Interviewer: The target is a nucleoside triphosphate pyrophosphatase from Actinomycetaceae, or possibly one domain of it: MSESPALSRGNHGEASTVLVLASASPARAKTLRAAGIEPLIRVSNADEDAVLAQFENSGSANQAAQKVMALAKVKAGSVAQALSATEIFEFARQQGMPAPSSIIVVGCDSMLEVNGALVGKPHSPEVAARRIRELSRNDVVLHTGHAITLLRIDYDSAVSLGSSNGSPNGLTVLETRYDSCATTVHFGELDEDEIHAYVATGEPLEVAGAFTIDSLGGPFIEGVTGDPHSVVGISLPLLRRIIKDLGVFWPSLWNK

The starting binder is a nanobody: QVQLQESGGGLVQAGGSLRLSCAASGSISIYSQSGWYRQAPGKQREFVAISKGGKALYAGSVKGRFTISRDNAKNTVYLQMNSLEPEDTAVYYCNVFVNKRGYWGQGTQVTVSA

In silico complex, binder last:
Amino acid sequence: MSESPALSRGNHGEASTVLVLASASPARAKTLRAAGIEPLIRVSNADEDAVLAQFENSGSANQAAQKVMALAKVKAGSVAQALSATEIFEFARQQGMPAPSSIIVVGCDSMLEVNGALVGKPHSPEVAARRIRELSRNDVVLHTGHAITLLRIDYDSAVSLGSSNGSPNGLTVLETRYDSCATTVHFGELDEDEIHAYVATGEPLEVAGAFTIDSLGGPFIEGVTGDPHSVVGISLPLLRRIIKDLGVFWPSLWNK
Amino acid sequence: QVQLQESGGGLVQAGGSLRLSCAASGSISIYSQSGWYRQAPGKQREFVAISKGGKALYAGSVKGRFTISRDNAKNTVYLQMNSLEPEDTAVYYCNVFVNKRGYWGQGTQVTVSA
């Protein structure tokens, strides 16, 4: 007599994955949490200006997808090299979770295309106001690069006293994949009093493109074409596709 | 409900050895992960060792000195601690998981005198 193989399926429900977000963006972290994922936040020290200097006319929207992918890749790579198995275990412990089956580092970078130029965060109220005037009654494109680096924990045999001789951090990088997405944002008109009131809140100073769709900036956006998740700087459908292609079960990311 | 009871702690001189035991209320063959953590006074609880899938990982500070093991017949997880140092002084906690559900013991004190 033989045991039925069909009864051995279902191991995906036991898998757990730690997502490390290589981004300081509160909006990206909030989006992941709303999707049931508690990220480990690790900010990259990558030199973004040096990466962009490799492109002709770094402020131009030409090659926007390549620029945001290059930034995302460098952020994910920098964080992946700095991670340790110990901090992954401590993070999992804080979340009440076992050691993960997989670790993914997500690098993201977004740039807003306005009238052929790529713009970043405004760093003053004057720049923010000027930027919002450019958005008013305009269609603009948010480009977001995604890079996913897959790692595993380097375990020793439980029976022997030998040390792991793999990576010094106890982690091995397996693979990196990357892609980008673009979402068109359709702005309504803002008058000068609205612009000044919005800038006075300080909110536009903290985000690329000087607006937020999911907070005070939302009423000024009349619609989107493309992935609505990517408007806040991370595309959940794209992330899911890349992670699935890496062989990671998406629900293993849920903190539950 | 899993209940865990640690034992084997105590006072030991530097350079000595202790073996901690963690007795489980049921079969440990169902545990997907077993481990040991420790907490020194005034510090956060920190990772010491875990065992998963017949493999182990150790904190750098204990690698080569500590060994995690298990005895399924006795439903017990062990931590063999050799070459103990005063910095190993802490309360040691056993931790196990059944899938994604984790359980903790109450802890056992280890004190290493200079």

Where do they meet?

Designer: Everything I say about structure and binding is calculated, with no measurement behind it. Numbering is sequential along each chain, not an antibody scheme.

The site is a target helix and nearby loops. On the helix, target F89 meets binder F47, I50 and L57, while target R93 meets binder Y37, R45 and W104. The binder's CDR1 and CDR3 loops cover target G96 to A99, and CDR3 also reaches E14 and A15. CDR2 runs beside target Y155 and D156. This design is our initial baseline.

Interviewer: What happens with K52Y's neighborhood in CDR2 when the mutant is K52->Y + G54->S?

Designer: Binder K52 hydrogen-bonds to the backbone of target A99, and G54 grazes target S157. Predicted binding is much weaker, and the mutant cannot be placed reliably. Losing the lysine's bond or the glycine's flexibility could be responsible.

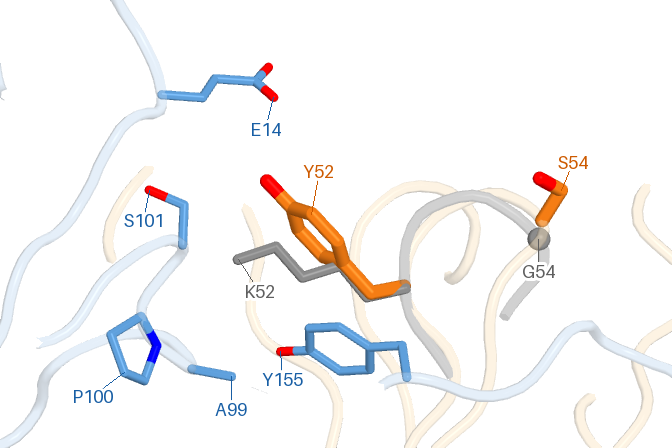
K52->Y + G54->S near target E14, A99, P100, S101 and Y155, with old side chains gray, new ones orange and target residues blue. Throughout, dashed lines are the polar contacts of just the one model drawn; some don't hold up in repeat predictions, and the text doesn't count them.

Interviewer: And K55->E + F97->N?

Designer: K55 in CDR2 rests against target Y155, while F97 in CDR3 lies over target G96, M97 and P98. Computed binding goes down sharply, leaving no trustworthy arrangement. Small, polar asparagine may cover that loop poorly, though the charge reversal at 55 could also contribute.

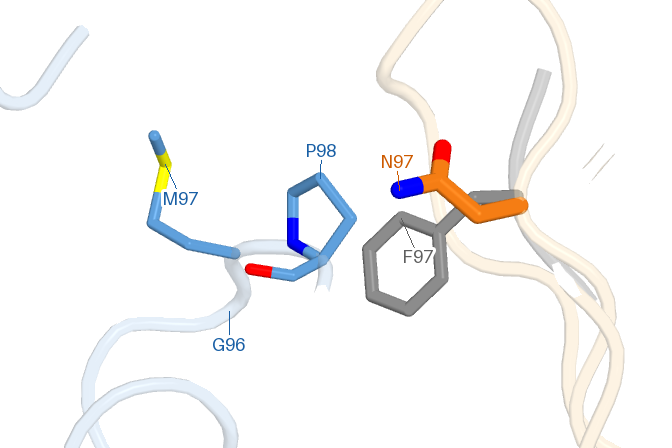
F97->N laid onto the baseline pose, beside target G96, M97 and P98.

Interviewer: What about Y58->T + F97->I?

Designer: Y58 in CDR2 only brushes target A158, and F97 covers the target loop around M97. The modelled interaction gets far weaker, with no dependable contacts to inspect. Isoleucine is still hydrophobic, so the flat ring's shape may matter, but Y58 might also support the nanobody's own structure.

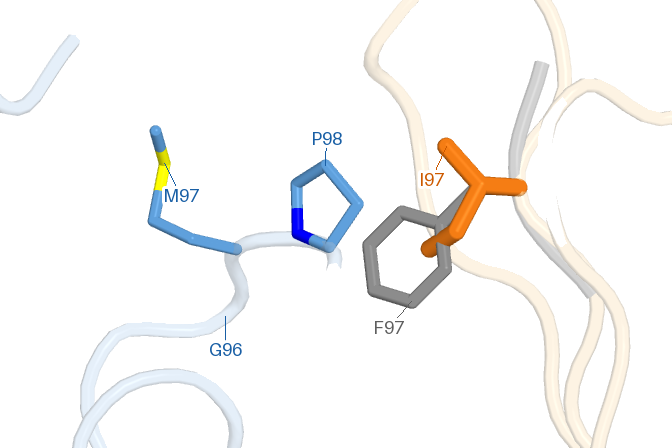
F97->I overlaid on the baseline pose, with target G96, M97 and P98.

Interviewer: How does S51->A + F97->S fare?

Designer: S51 in CDR2 has no consistent target partner, whereas F97 has G96 through P98. This pair is expected to reduce affinity greatly, and its position on the target is uncertain. I suspect the lost ring, since serine offers so little surface, although neither substitution appears alone.

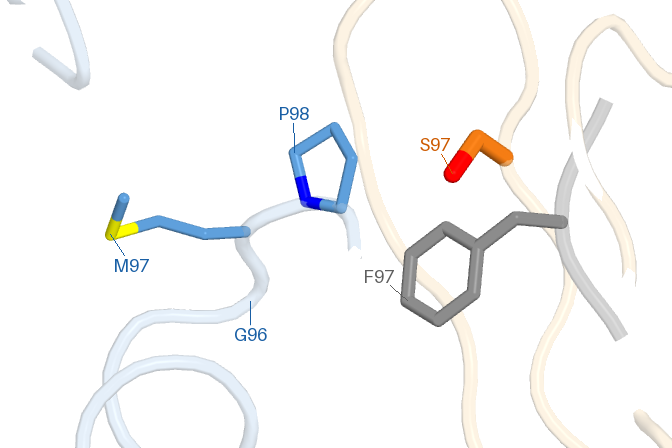
F97->S beside target G96, M97 and P98.

Interviewer: What does F97->I + K100->N do?

Designer: Both are in CDR3, where F97 sits on the target's M97 loop and K100 hydrogen-bonds to the backbone of target A15. Predicted binding is far weaker, without a credible docking. Isoleucine at 97 now fares badly with different companions, which strengthens the suspicion that it suits this spot poorly.

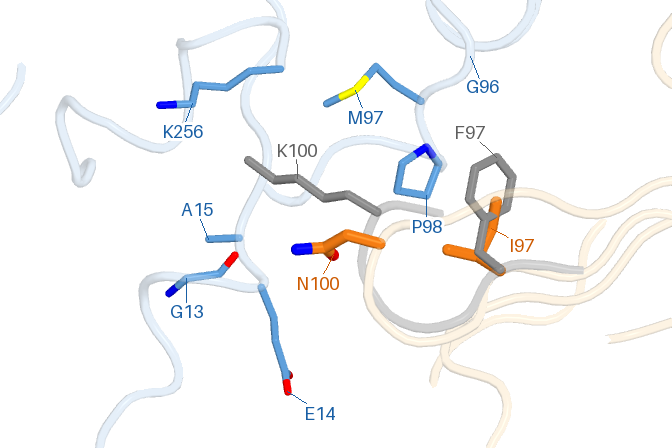
F97->I + K100->N on the baseline pose, near target G13 to A15 and G96 to P98.

Interviewer: And N99->I alone?

Designer: N99 in CDR3 leans on target E14. Computed binding is essentially unchanged, so the baseline keeps asparagine. Isoleucine touches E14 too, suggesting that this contact does not require a polar side chain.

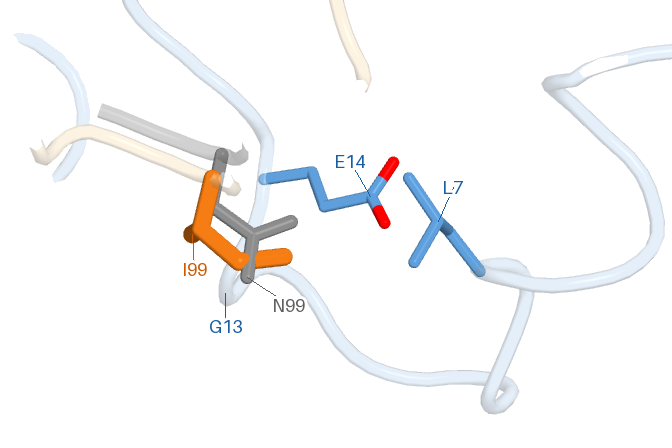
N99->I with target L7, G13 and E14.

Interviewer: What comes of L57->I?

Designer: L57 in CDR2 lies against the rings of target F89 and Y155. The substitution is expected to enhance affinity, and this mutant becomes the baseline. Isoleucine has the same partners, so the contacts alone do not explain the gain. Branching nearer the backbone may improve the fit or steady the local strand.

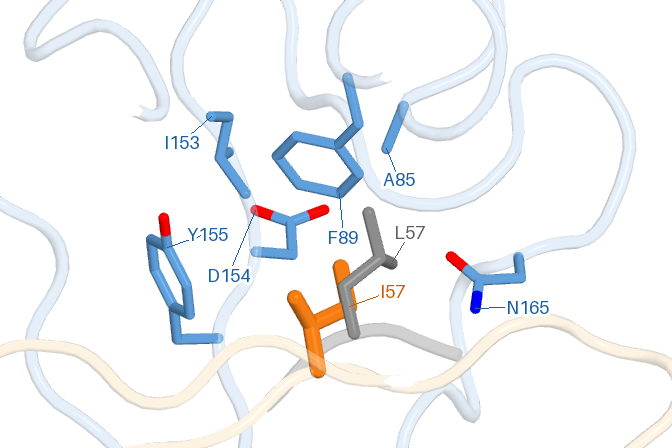
L57->I among target A85, F89, I153, D154 and Y155.

Interviewer: From there, what about I57->F + F97->Y?

Designer: I57 touches target F89 and Y155, and F97 spans target G96 to P98. The modelled interaction stays about as strong, and neither substitution is kept.

F57 retains those aromatic partners and adds target A85, I153, D154 and G170. Y97 contacts M97 and P98 and hydrogen-bonds to the M97 backbone, but no longer covers G96. Binder K100 also picks up M97. The effects may cancel, or both may be small; extra contacts do not guarantee stronger predicted binding.

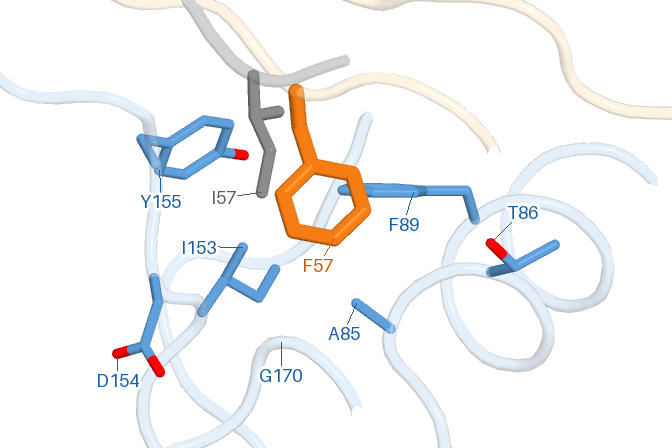
I57->F with target A85, T86, F89, I153, D154, Y155 and G170.

Interviewer: How about I57->R + Y58->M?

Designer: I57 sits against target F89 and Y155, while Y58 has no lasting target contact in this baseline. Computed binding goes down steeply, and no reliable complex emerges. Arginine's charge is probably costly to bury against those rings, though replacing Y58 may add to the loss.

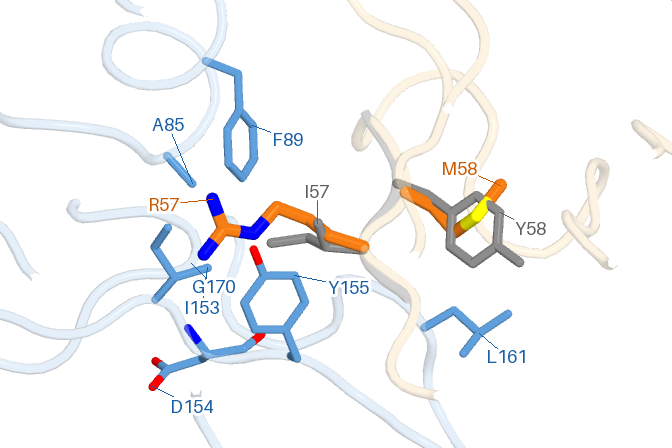
I57->R + Y58->M on the baseline pose, near target A85, F89, I153 and Y155.

Interviewer: And K52->R + I57->T?

Designer: Here K52 bonds to the target's A99 backbone and also touches Y155, and I57 meets F89 and Y155. Predicted binding is much weaker, with the placement unresolved. Threonine branches like isoleucine but is smaller and polar, so branching alone may not suffice. Arginine's broader tip could separately disturb the A99 bond.

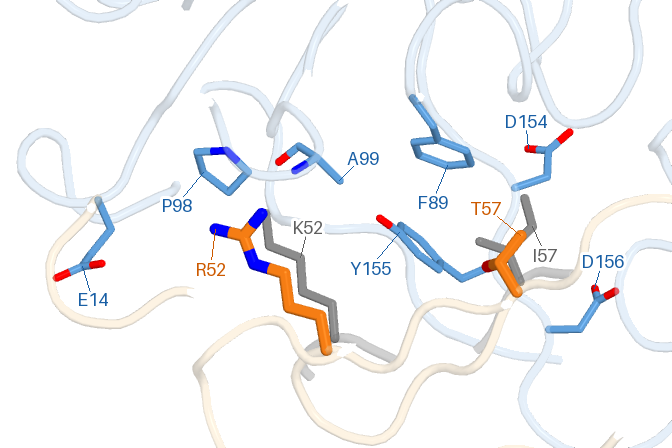
K52->R + I57->T on the baseline pose, near target F89, P98, A99 and Y155.

Interviewer: What happens with Q33->K?

Designer: Q33 in CDR1 nestles against target P98 and A99 and hydrogen-bonds to the A99 backbone. This single substitution is expected to reduce affinity severely. There is no convincing bound structure, but the effect belongs to position 33. Glutamine's neutral amide can both donate and accept hydrogen bonds, and a longer, charged lysine that only donates probably cannot reproduce its fit.

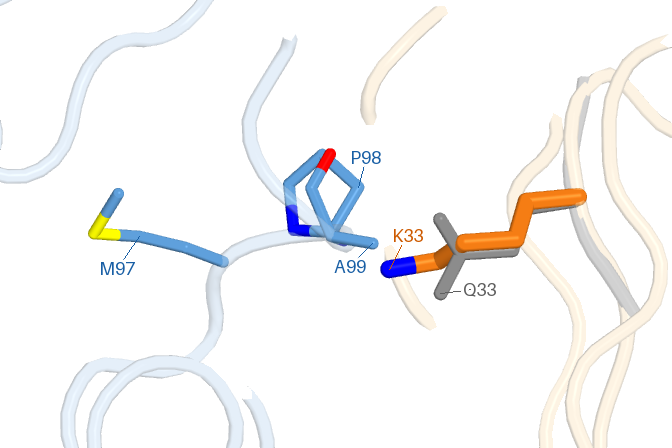
Q33->K laid onto the baseline pose, with target M97, P98 and A99.

Interviewer: What about A56->T + I57->F?

Designer: A56 in CDR2 shares a backbone-to-backbone hydrogen bond with target D156, next to where I57 meets F89 and Y155. The modelled interaction gets stronger, and both substitutions enter the baseline.

T56 keeps the backbone bond. F57 reaches target A85, F89, I153, D154, Y155 and G170, plausibly filling the space between the helix and the neighboring strand and loop. Threonine favors extended backbones and might help position the ring. Still, F57 brings no net gain alongside Y97, and T56 never appears alone, so the credit goes to the pair.

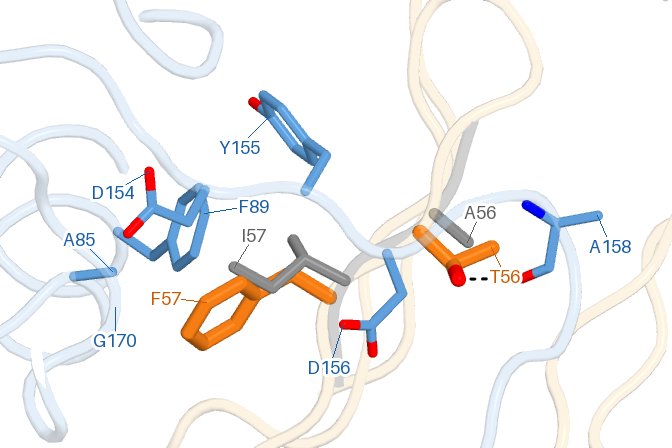
A56->T + I57->F near target A85, F89, D154, Y155, D156 and G170.

Interviewer: How does R101->K compare?

Designer: R101 in CDR3 makes no persistent contact with the target. Computed binding holds about level, and arginine stays. Lysine finds no steady partner either, as seems reasonable for a swap that preserves charge outside the contact surface.

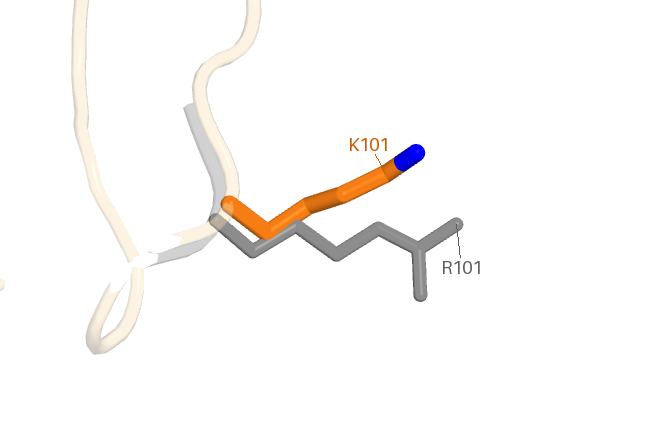
R101->K, with no target residue close enough to draw.

Interviewer: And G54->L + F57->Y?

Designer: G54 now skims target A158, and F57 occupies the patch around target F89 and Y155. Predicted binding is weaker, so the baseline stands.

L54 only grazes target D156. Y57 keeps A85, F89, Y155 and G170 but loses I153 and D154. Elsewhere, binder Y37 gains a hydrogen bond to the F89 backbone, binder K52 loses its bond to A99, and binder R45 sits close to the similarly charged target R93. The added hydroxyl or the bulk at 54 may shift the whole interface.

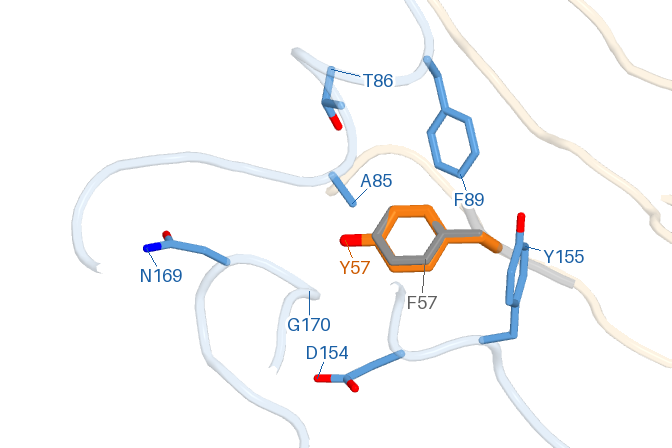
F57->Y beside target A85, T86, F89, D154, Y155, N169 and G170.

Interviewer: What does T56->K + F57->T give?

Designer: T56 pairs with the backbone of target D156, and F57 bridges the target's F89 helix and Y155 loop. Computed binding goes down a long way, and the new contacts cannot be read with confidence. Threonine is probably too small and polar to replace the ring. Lysine could in principle keep a backbone bond, but its own effect is unknown.

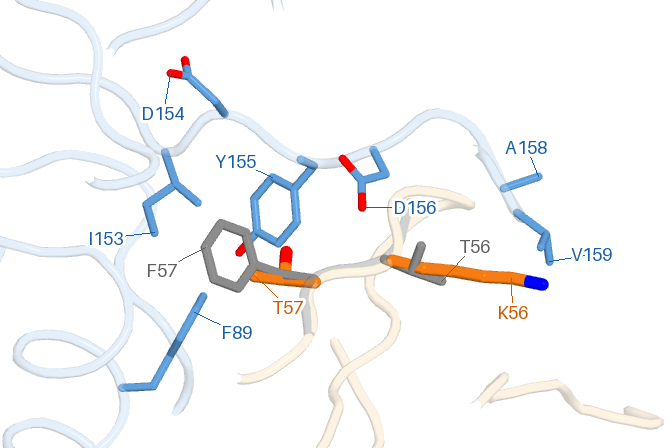
T56->K + F57->T on the baseline pose, near target F89 and I153 to D156.

Interviewer: What about I50->L + F97->L?

Designer: I50 in CDR2 touches target F89, and F97 lies across G96, M97 and P98. The modelled interaction gets much weaker, with no well-defined placement. Both positions remain hydrophobic, which suggests that shape matters at one or both.

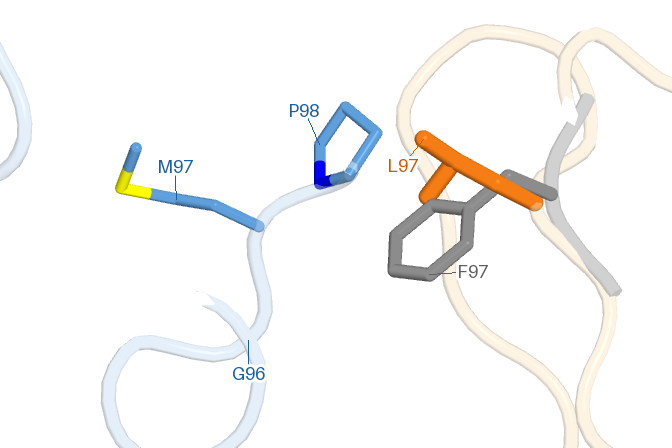
F97->L overlaid on the baseline pose, beside target G96, M97 and P98.

Interviewer: And F57->L + V98->T?

Designer: F57 fills the patch around target F89 and Y155, while V98 in CDR3 has no regular target contact. The pair is expected to reduce affinity substantially, and it yields no reliable geometry. Leucine probably gives up some of the ring's reach, yet the starting design docks with leucine there. V98->T may therefore contribute, perhaps by unsettling the loop that carries F97.

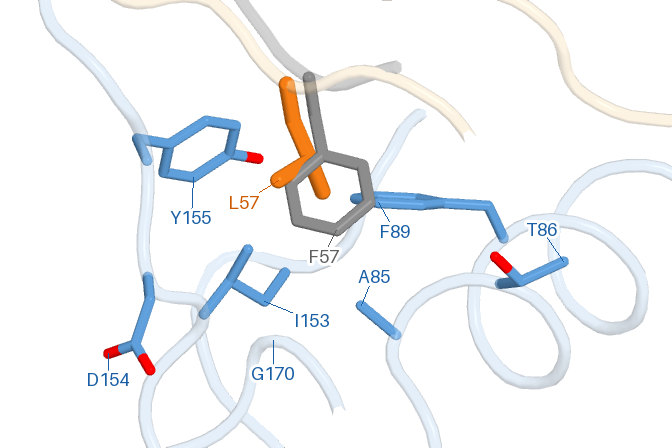
F57->L among target A85, T86, F89, I153, D154, Y155 and G170.

Interviewer: Which design comes out best overall?

Designer: The one carrying A56->T + L57->F relative to the start, reached by way of I57. Its predicted binding is much stronger than the starting design's, with moderate confidence in the modelled interface. Its sequence is: QVQLQESGGGLVQAGGSLRLSCAASGSISIYSQSGWYRQAPGKQREFVAISKGGKTFYAGSVKGRFTISRDNAKNTVYLQMNSLEPEDTAVYYCNVFVNKRGYWGQGTQVTVSA

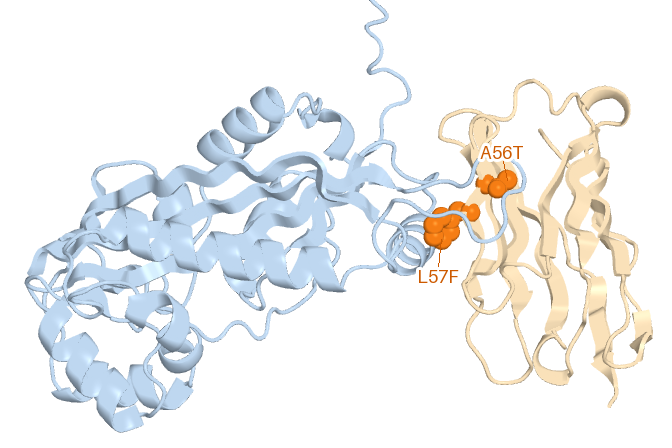
The whole final complex, with the target pale blue, the binder pale orange and the side chains from A56->T + L57->F as orange spheres.

Interviewer: So what does this target want from a binder?

Designer: The predictions favor a hydrophobic side chain at binder position 57, against target F89 and Y155. Isoleucine improves on leucine, and the best combination is phenylalanine beside T56, whose backbone bonds to target D156. On the target's G96 to A99 loop, they favor glutamine at 33 and apparently an aromatic ring at 97, although every substitution at 97 comes with another. They also support keeping K52, which bonds to the A99 backbone.

Around these, binder I50 and F47 meet target F89, with F47 also touching T86 and making a backbone hydrogen bond to E90. Binder Y37, R45 and W104 surround target R93, and binder K63 forms a salt bridge with D156. The framework residues are never varied, so their preferences remain open. Positions 99 and 101 tolerate the substitutions tried.

The predictions argue against lysine at 33 and, from paired substitutions, against nonaromatic residues at 97, charged or small polar residues at 57, and tyrosine at 57 together with leucine at 54.